The starting design is an antibody Fv that sits across a helix and a neighbouring strand of uL18, a protein of the bacterial large ribosomal subunit.

Target: MRRHKRVRAKVAGTKARPRISVFKSNRNLLVQFIDDQTGKTILSIKGSVSKSNKAKGTKTEKASSIAKALSEKAKEMGIKEAVLDRGGSKYHGRIKALVEGLRAGGLKI

Starting design: VH: QITLKESGPTLVKPTQTLTLTCTVSGFSLTDYKVHWIRQPPGKALEWLGVIFPLGIVSYNAAFMSRLTITKDNSKNQVVLTMNNMDPVDTATYYCARSPKKGFYLDYWGQGTLVTVSS VL: DIQMTQSPSSLSASVGDRVTITCKASQDINKHLAWYQQKPGKAPKLLIYDNSKLHTGVPDRFSGSGYGTDFTFTISSLQPEDIATYFCQQSYIFPATFGQGTKLEIK

This is the structural model for those sequences.
Amino acid sequence: MRRHKRVRAKVAGTKARPRISVFKSNRNLLVQFIDDQTGKTILSIKGSVSKSNKAKGTKTEKASSIAKALSEKAKEMGIKEAVLDRGGSKYHGRIKALVEGLRAGGLKI
Amino acid sequence: QITLKESGPTLVKPTQTLTLTCTVSGFSLTDYKVHWIRQPPGKALEWLGVIFPLGIVSYNAAFMSRLTITKDNSKNQVVLTMNNMDPVDTATYYCARSPKKGFYLDYWGQGTLVTVSS
Amino acid sequence: DIQMTQSPSSLSASVGDRVTITCKASQDINKHLAWYQQKPGKAPKLLIYDNSKLHTGVPDRFSGSGYGTDFTFTISSLQPEDIATYFCQQSYIFPATFGQGTKLEIK
């Protein structure tokens, strides 16, 4: 039997079950819901915090705030499910806070 | 009584940065989303973005590279910054609120006309 | 982006007439359509949200109906103060987008 090549399955989104793409930077978290069938971004939220409010928000708290905003819009759109694309990031910190917040808002991930 | 009022320069030269301030009264920025919208003379309204109660923003992709929305909850102010202004950016700029649930715009400021010209 | 197309672009009617304006979305927006009234030199004013719900203080001669992609705005008996431009707006998918407007005049 030939040893098959192990390929990490690409996460693919649909309109009904979009792909959650997360782009992290030092100050910002950009989160997108993507329909890969059409190549369209259905929803995009960029988290930014004022330097004057630095003491009120950690990177994890910002991720939770993004999750709340996304969850509100996802409910309006009737989106009940999504698939997480970590893009090589581990399920910790900001990614974990984001996903837990989306699940708390009712999204099946 | 719920009010929103836009303030800032009415004349801006091409390539300059526009900064507009929306001052709100009768509701808390910790509870309500605020949006920025513009209307070029004689044209349809264009949505620019929204800032959520916790300070997270969503931008219209067409403007995202030039656009920043921030706020100061204690001053009841939402600030729009738009870089690299061009004559096609001449418009009346509005801030508006949406309700706690939903994204329709229930209260609007009176608007401020910003002219971009040499 | 979702394109919102209004029809007609302008309309002339008499006081007391029933006026109907349509709005078509390029994609399904469920019920998430709002109607605004804008008078010259003024900001838009919300009339109807969620396709059919009247905003506080809006007279009941204004109504809305529809679902999905096809929406209708009606003034049951036109009054002189109703002269304005009327816009639909979807708030279902960001960016929110507006119809091009319908200018309503009294003949």

Binder residues carry H: or L: for the heavy or light chain, and target residues have no prefix. Numbering is sequential along each chain. All structures here are predicted, and the binding outcomes are computed from them rather than measured.

CDR-H2 follows the strand, where H:Val57 and H:Ser58 hydrogen-bond to the backbone of Lys46 and Ser44, while H:Phe52, H:Leu54 and H:Ile56 rest against the helix. Further along it, H:Lys33 forms a salt bridge with Glu72, and H:Phe103 and the light chain surround Lys73 and Glu76. Each candidate is made from the best design so far, the parent, and compared with it.

The first candidate is L:I93M, at a CDR-L3 isoleucine that only grazes Ile42, Lys73 and Met77. For binding to the target, the mutation is predicted to be detrimental. The variant cannot be placed reliably on the target, and such faint original contacts do not explain the loss.

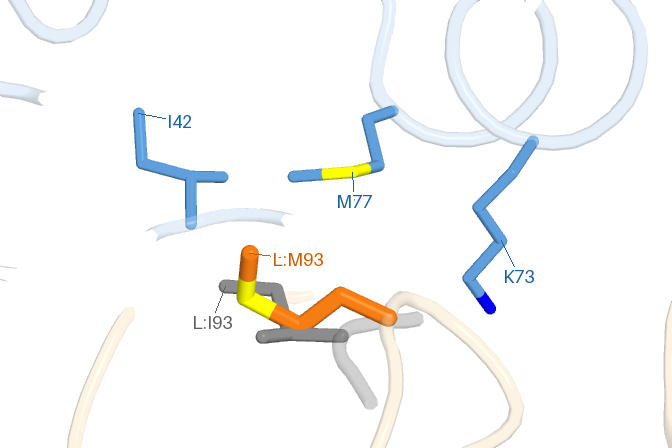
L:I93M beside Ile42, Lys73 and Met77, with the old side chain gray, the new one orange and target residues blue. Here and below, any dashes link polar atoms that lie close in one sampled model; the discussion ignores those that don't recur across predictions.

H:F103Y adds a hydroxyl to the CDR-H3 ring that lies against Glu72, Lys73 and Glu76. Against the parent, this variant loses on predicted affinity. Its pose is uncertain, but the ring probably rests on the carbon stems of those charged residues, with little room for an extra polar group.

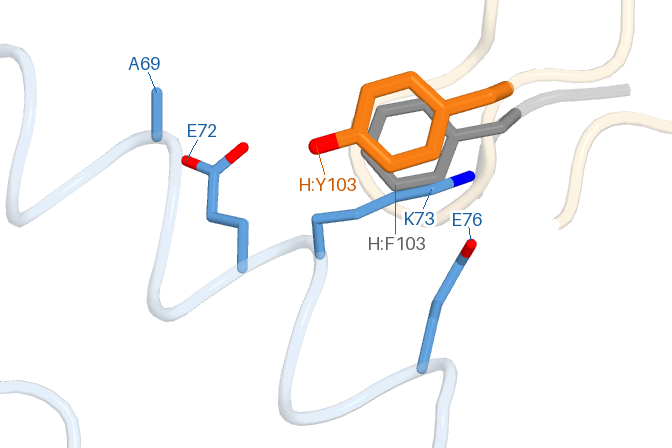
H:F103Y with target residues Ala69, Glu72, Lys73 and Glu76.

L:H32N replaces a CDR-L1 histidine that leans on Glu76 and hydrogen-bonds to both its backbone and side chain. The computed binding verdict: worsened. No dependable pose emerges. Asparagine can form hydrogen bonds too, but may be too short to reach both partners.

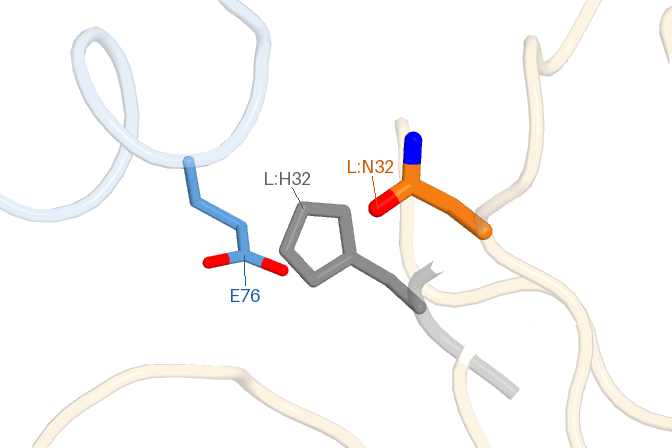
L:H32N next to the target's Glu76.

L:H32K puts a positive charge in place of that same histidine, beside Glu76. The variant is expected to show much weaker binding than the parent. A salt bridge might seem likely, yet the complex is left unresolved. A flexible amine apparently cannot reproduce the ring's packing and hydrogen-bond geometry.

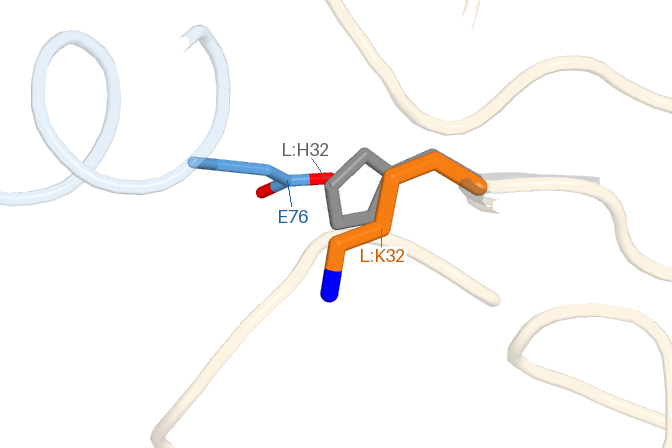
L:H32K with Glu76 of the target.

L:H32L exchanges the histidine bonded to Glu76 for a hydrocarbon of similar size. The mutation compromises modelled affinity. Its contacts are uncertain, but a leucine side chain cannot form either hydrogen bond. Together, these substitutions suggest that histidine's shape and polarity both count.

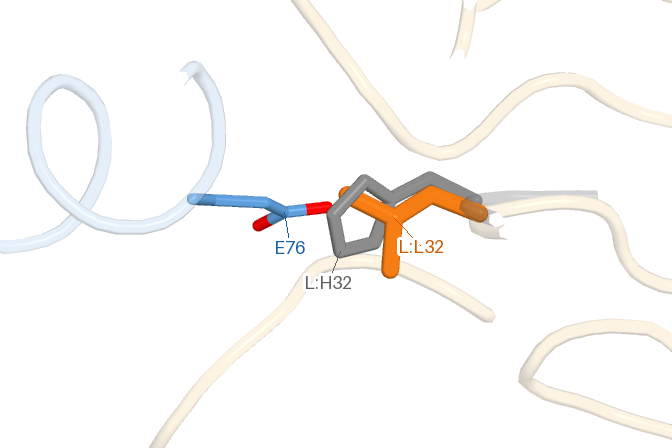
L:H32L alongside target residue Glu76.

L:F94E changes the CDR-L3 phenylalanine that presses against Leu43 and Lys73. My guess from the prediction is that it greatly weakens binding. There is no trustworthy pose to inspect. Any attraction to Lys73 probably fails to repay the cost of removing a ring and putting a charge beside Leu43.

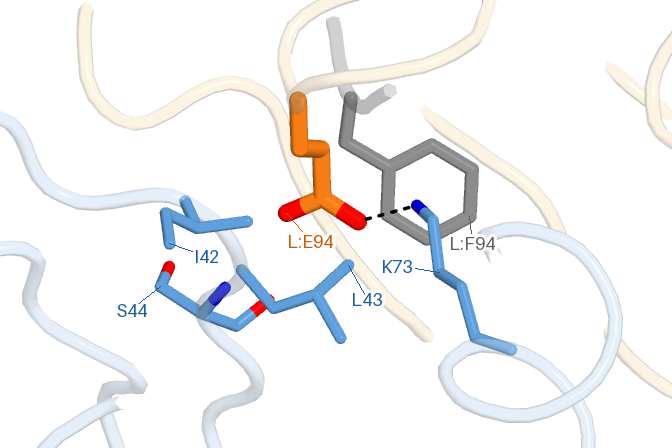
L:F94E among target residues Ile42, Leu43, Ser44 and Lys73.

L:S91L enlarges a CDR-L3 serine whose backbone hydrogen-bonds to Lys73. For binding, it is predicted to be highly detrimental, and the variant finds no clear placement. Leucine has the same backbone atoms, so the likelier problem is bulk that pushes the loop out of position.

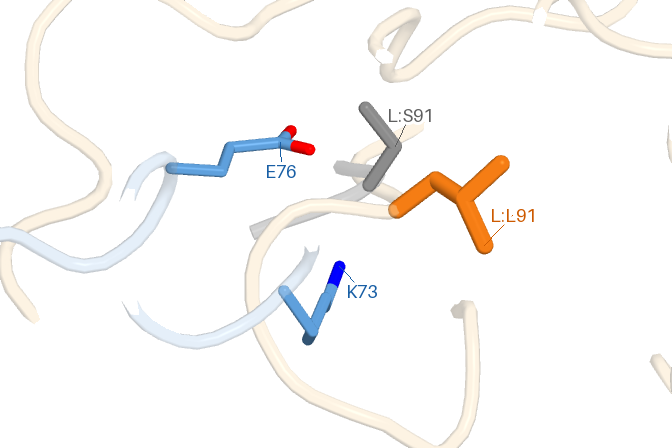
L:S91L near the target's Lys73 and Glu76.

L:Y92K alters the next residue, which also bonds to Lys73 through its backbone and rests on Met77. Against the parent, the variant loses heavily on computed affinity. Its arrangement is unclear, but lysine plausibly covers Met77 poorly while bringing a like charge near Lys73.

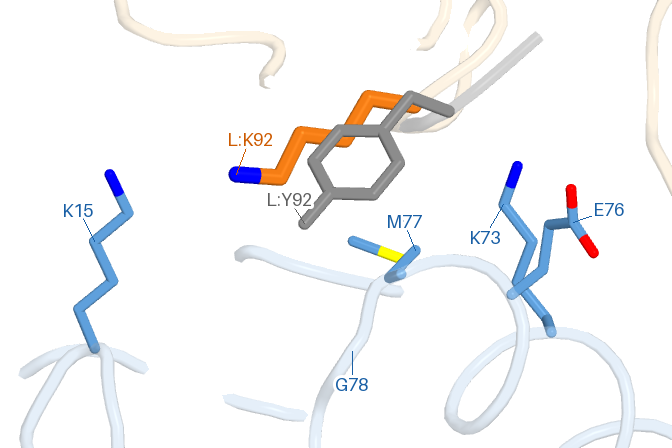
L:Y92K with target residues Lys15, Lys73, Glu76 and Met77.

H:F103K returns to the ring spanning Glu72, Lys73 and Glu76. The predicted binding verdict: much worsened. No convincing pose is found, despite two glutamates that could pair with lysine. This patch seems to reward a fitted nonpolar surface more than a complementary charge.

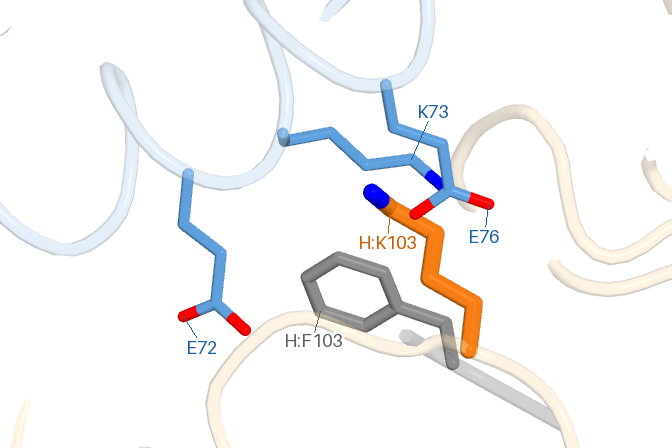
H:F103K facing the target's Glu72, Lys73 and Glu76.

L:N51A trims a CDR-L2 asparagine that has no consistent contact with the target. The variant is expected to show stronger binding than the parent, still the starting design, and it becomes the new parent. Alanine makes no lasting contact either, but the binder's pose shifts. The benefit may be indirect, perhaps through the way neighbouring loops settle.

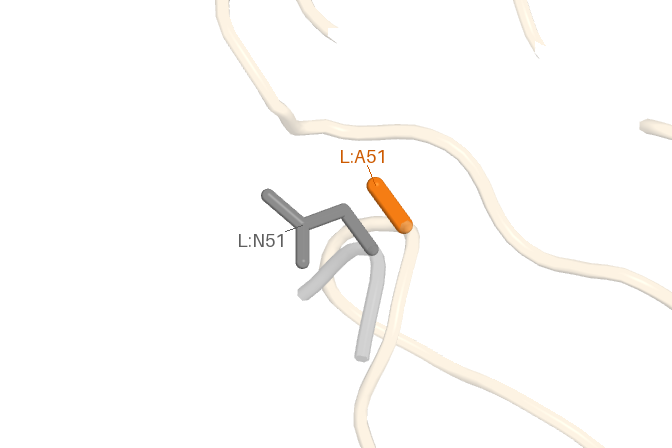
L:N51A, with no target residue close enough to be drawn.

H:F103W sets a larger ring where phenylalanine meets Glu72, Lys73 and Glu76. The mutation severely compromises predicted affinity and leaves the pose in doubt. Tryptophan may simply not fit. Taken with tyrosine and lysine, it suggests a site closely matched to phenylalanine's size and nonpolar character.

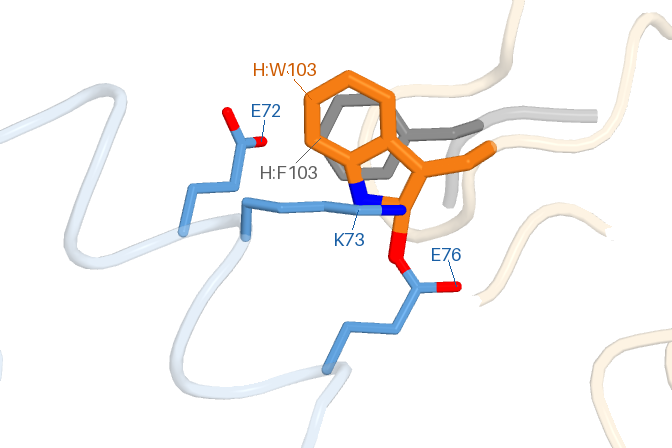
H:F103W beside Glu72, Lys73 and Glu76 of the target.

L:N51A remains in place for H:L54D, which replaces the CDR-H2 leucine lying against Ser65. My reading of the prediction is that it sharply weakens binding. The new contacts cannot be assigned. Aspartate offers less nonpolar surface and is costly to strip of water, which may outweigh any attraction to nearby target lysines.

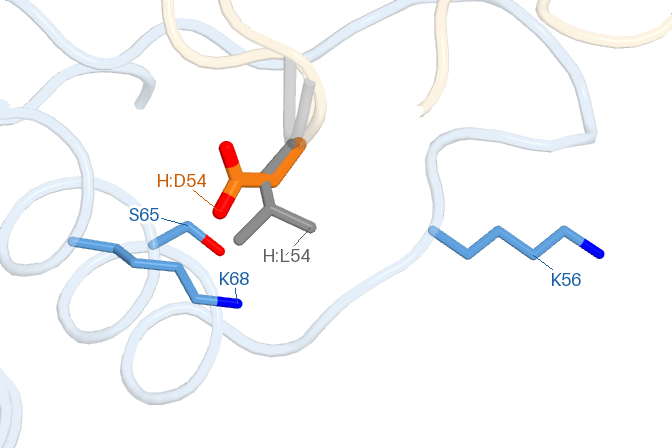
H:L54D with target residues Lys56, Ser65 and Lys68.

L:I93M is now tried on the parent carrying L:N51A, where the isoleucine rests against Met77. For binding, it is predicted to be beneficial, and it is carried forward. Methionine touches both Ile42 and Met77, and elsewhere H:Asp72 gains contact with Ser52. The same mutation hurt the starting design, so the shifted pose plausibly lets the longer side chain reach a useful spot. A mutation's effect can depend on its background.

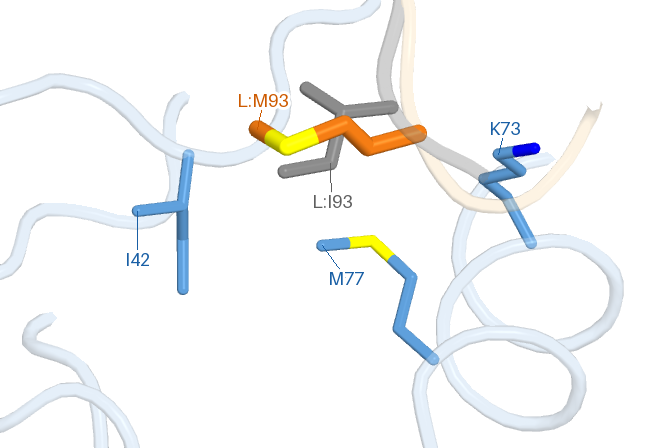
L:I93M among the target's Ile42, Lys73 and Met77.

H:S58R replaces the CDR-H2 serine that hydrogen-bonds to the backbone of Ser44. Against the parent, the variant loses badly on modelled affinity, and no reliable complex results. Arginine probably forfeits that short-range bond and crowds the place where the two chains run together.

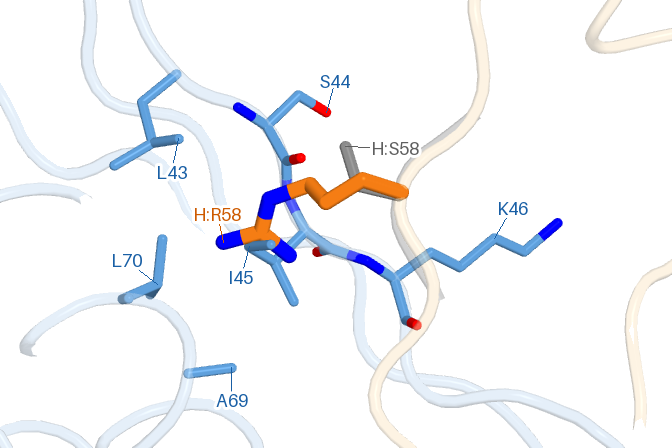
H:S58R with target residues Leu43 to Lys46, Ala69 and Leu70.

H:I56P changes a CDR-H2 isoleucine that, in this parent, touches Ser65, Ile66 and Ala69. The computed binding verdict: greatly improved, making this candidate the parent. Proline keeps Ser65 and Ile66 but gives up Ala69, and the contact between H:Asp72 and Ser52 disappears. The contacts therefore do not explain the gain. Proline restricts the backbone and may hold the loop in a shape suited to the target.

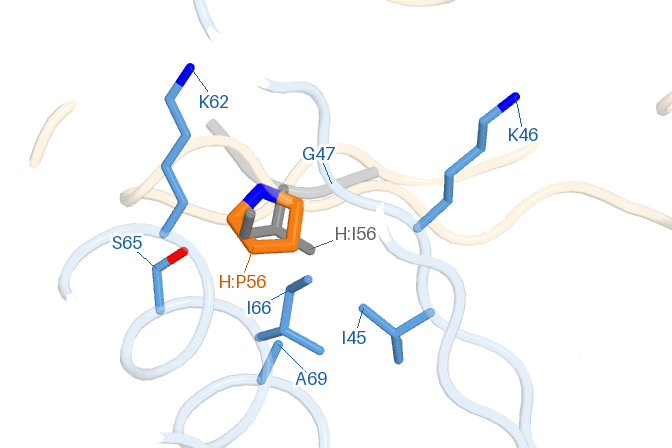
H:I56P with target residues including Ile45, Lys46, Ser65, Ile66 and Ala69.

H:F52S shrinks the CDR-H2 phenylalanine that bridges Ile45 on the strand and Ala69 on the helix. The variant is expected to show far weaker binding than the parent. Its placement is uncertain, but a small polar serine would likely leave this hydrophobic patch uncovered.

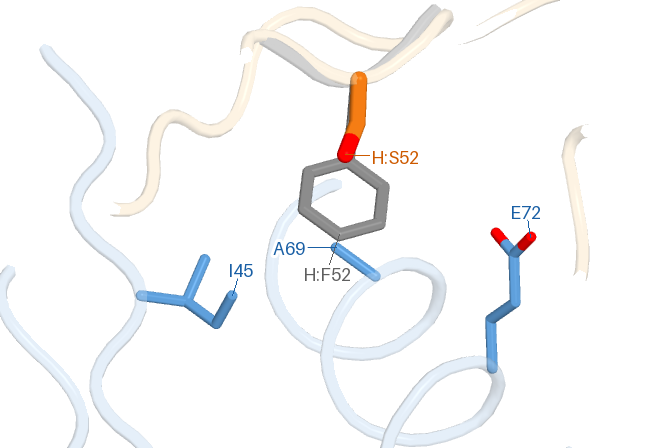
H:F52S near the target's Ile45, Ala69 and Glu72.

The best design of the series is L:N51A + L:I93M + H:I56P. It has a confidently modelled interface and is predicted to bind far better than the starting design.

Final design: VH: QITLKESGPTLVKPTQTLTLTCTVSGFSLTDYKVHWIRQPPGKALEWLGVIFPLGPVSYNAAFMSRLTITKDNSKNQVVLTMNNMDPVDTATYYCARSPKKGFYLDYWGQGTLVTVSS VL: DIQMTQSPSSLSASVGDRVTITCKASQDINKHLAWYQQKPGKAPKLLIYDASKLHTGVPDRFSGSGYGTDFTFTISSLQPEDIATYFCQQSYMFPATFGQGTKLEIK

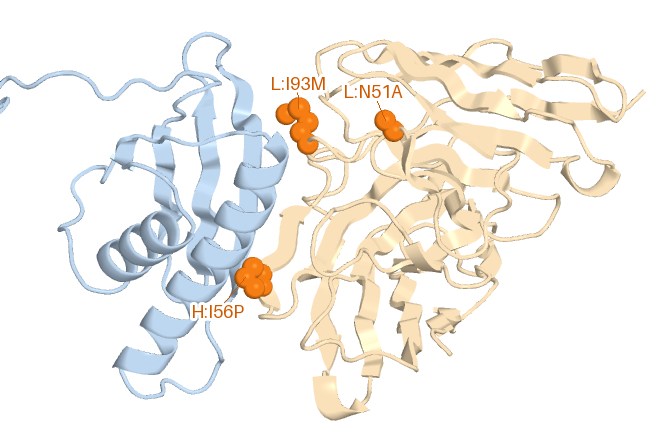
The whole final complex, with the target pale blue, the binder pale orange and side chains that differ from the start as orange spheres.

The predictions favor a binder that meets this target with fitted nonpolar side chains: H:Phe52 over Ile45 and Ala69, H:Leu54 against Ser65, L:Phe94 on Leu43 and Lys73, and H:Phe103 across Glu72, Lys73 and Glu76. They also favor precise polar contacts, with L:His32 holding Glu76 and a small H:Ser58 bonding to Ser44. The backbones of compact L:Ser91 and aromatic L:Tyr92 engage Lys73, and the tyrosine also covers Met77. The H:Lys33 salt bridge and H:Val57 backbone bond persist, though neither position is varied.

Around this core, the predictions prefer proline at H:56, alanine at L:51 and, with that alanine present, methionine at L:93, which keeps only its Met77 contact in the final model. They disfavor enlarging the two serines or H:Phe103, shrinking H:Phe52, and trading packing residues for charged ones, even where an opposite charge on the target lies close by.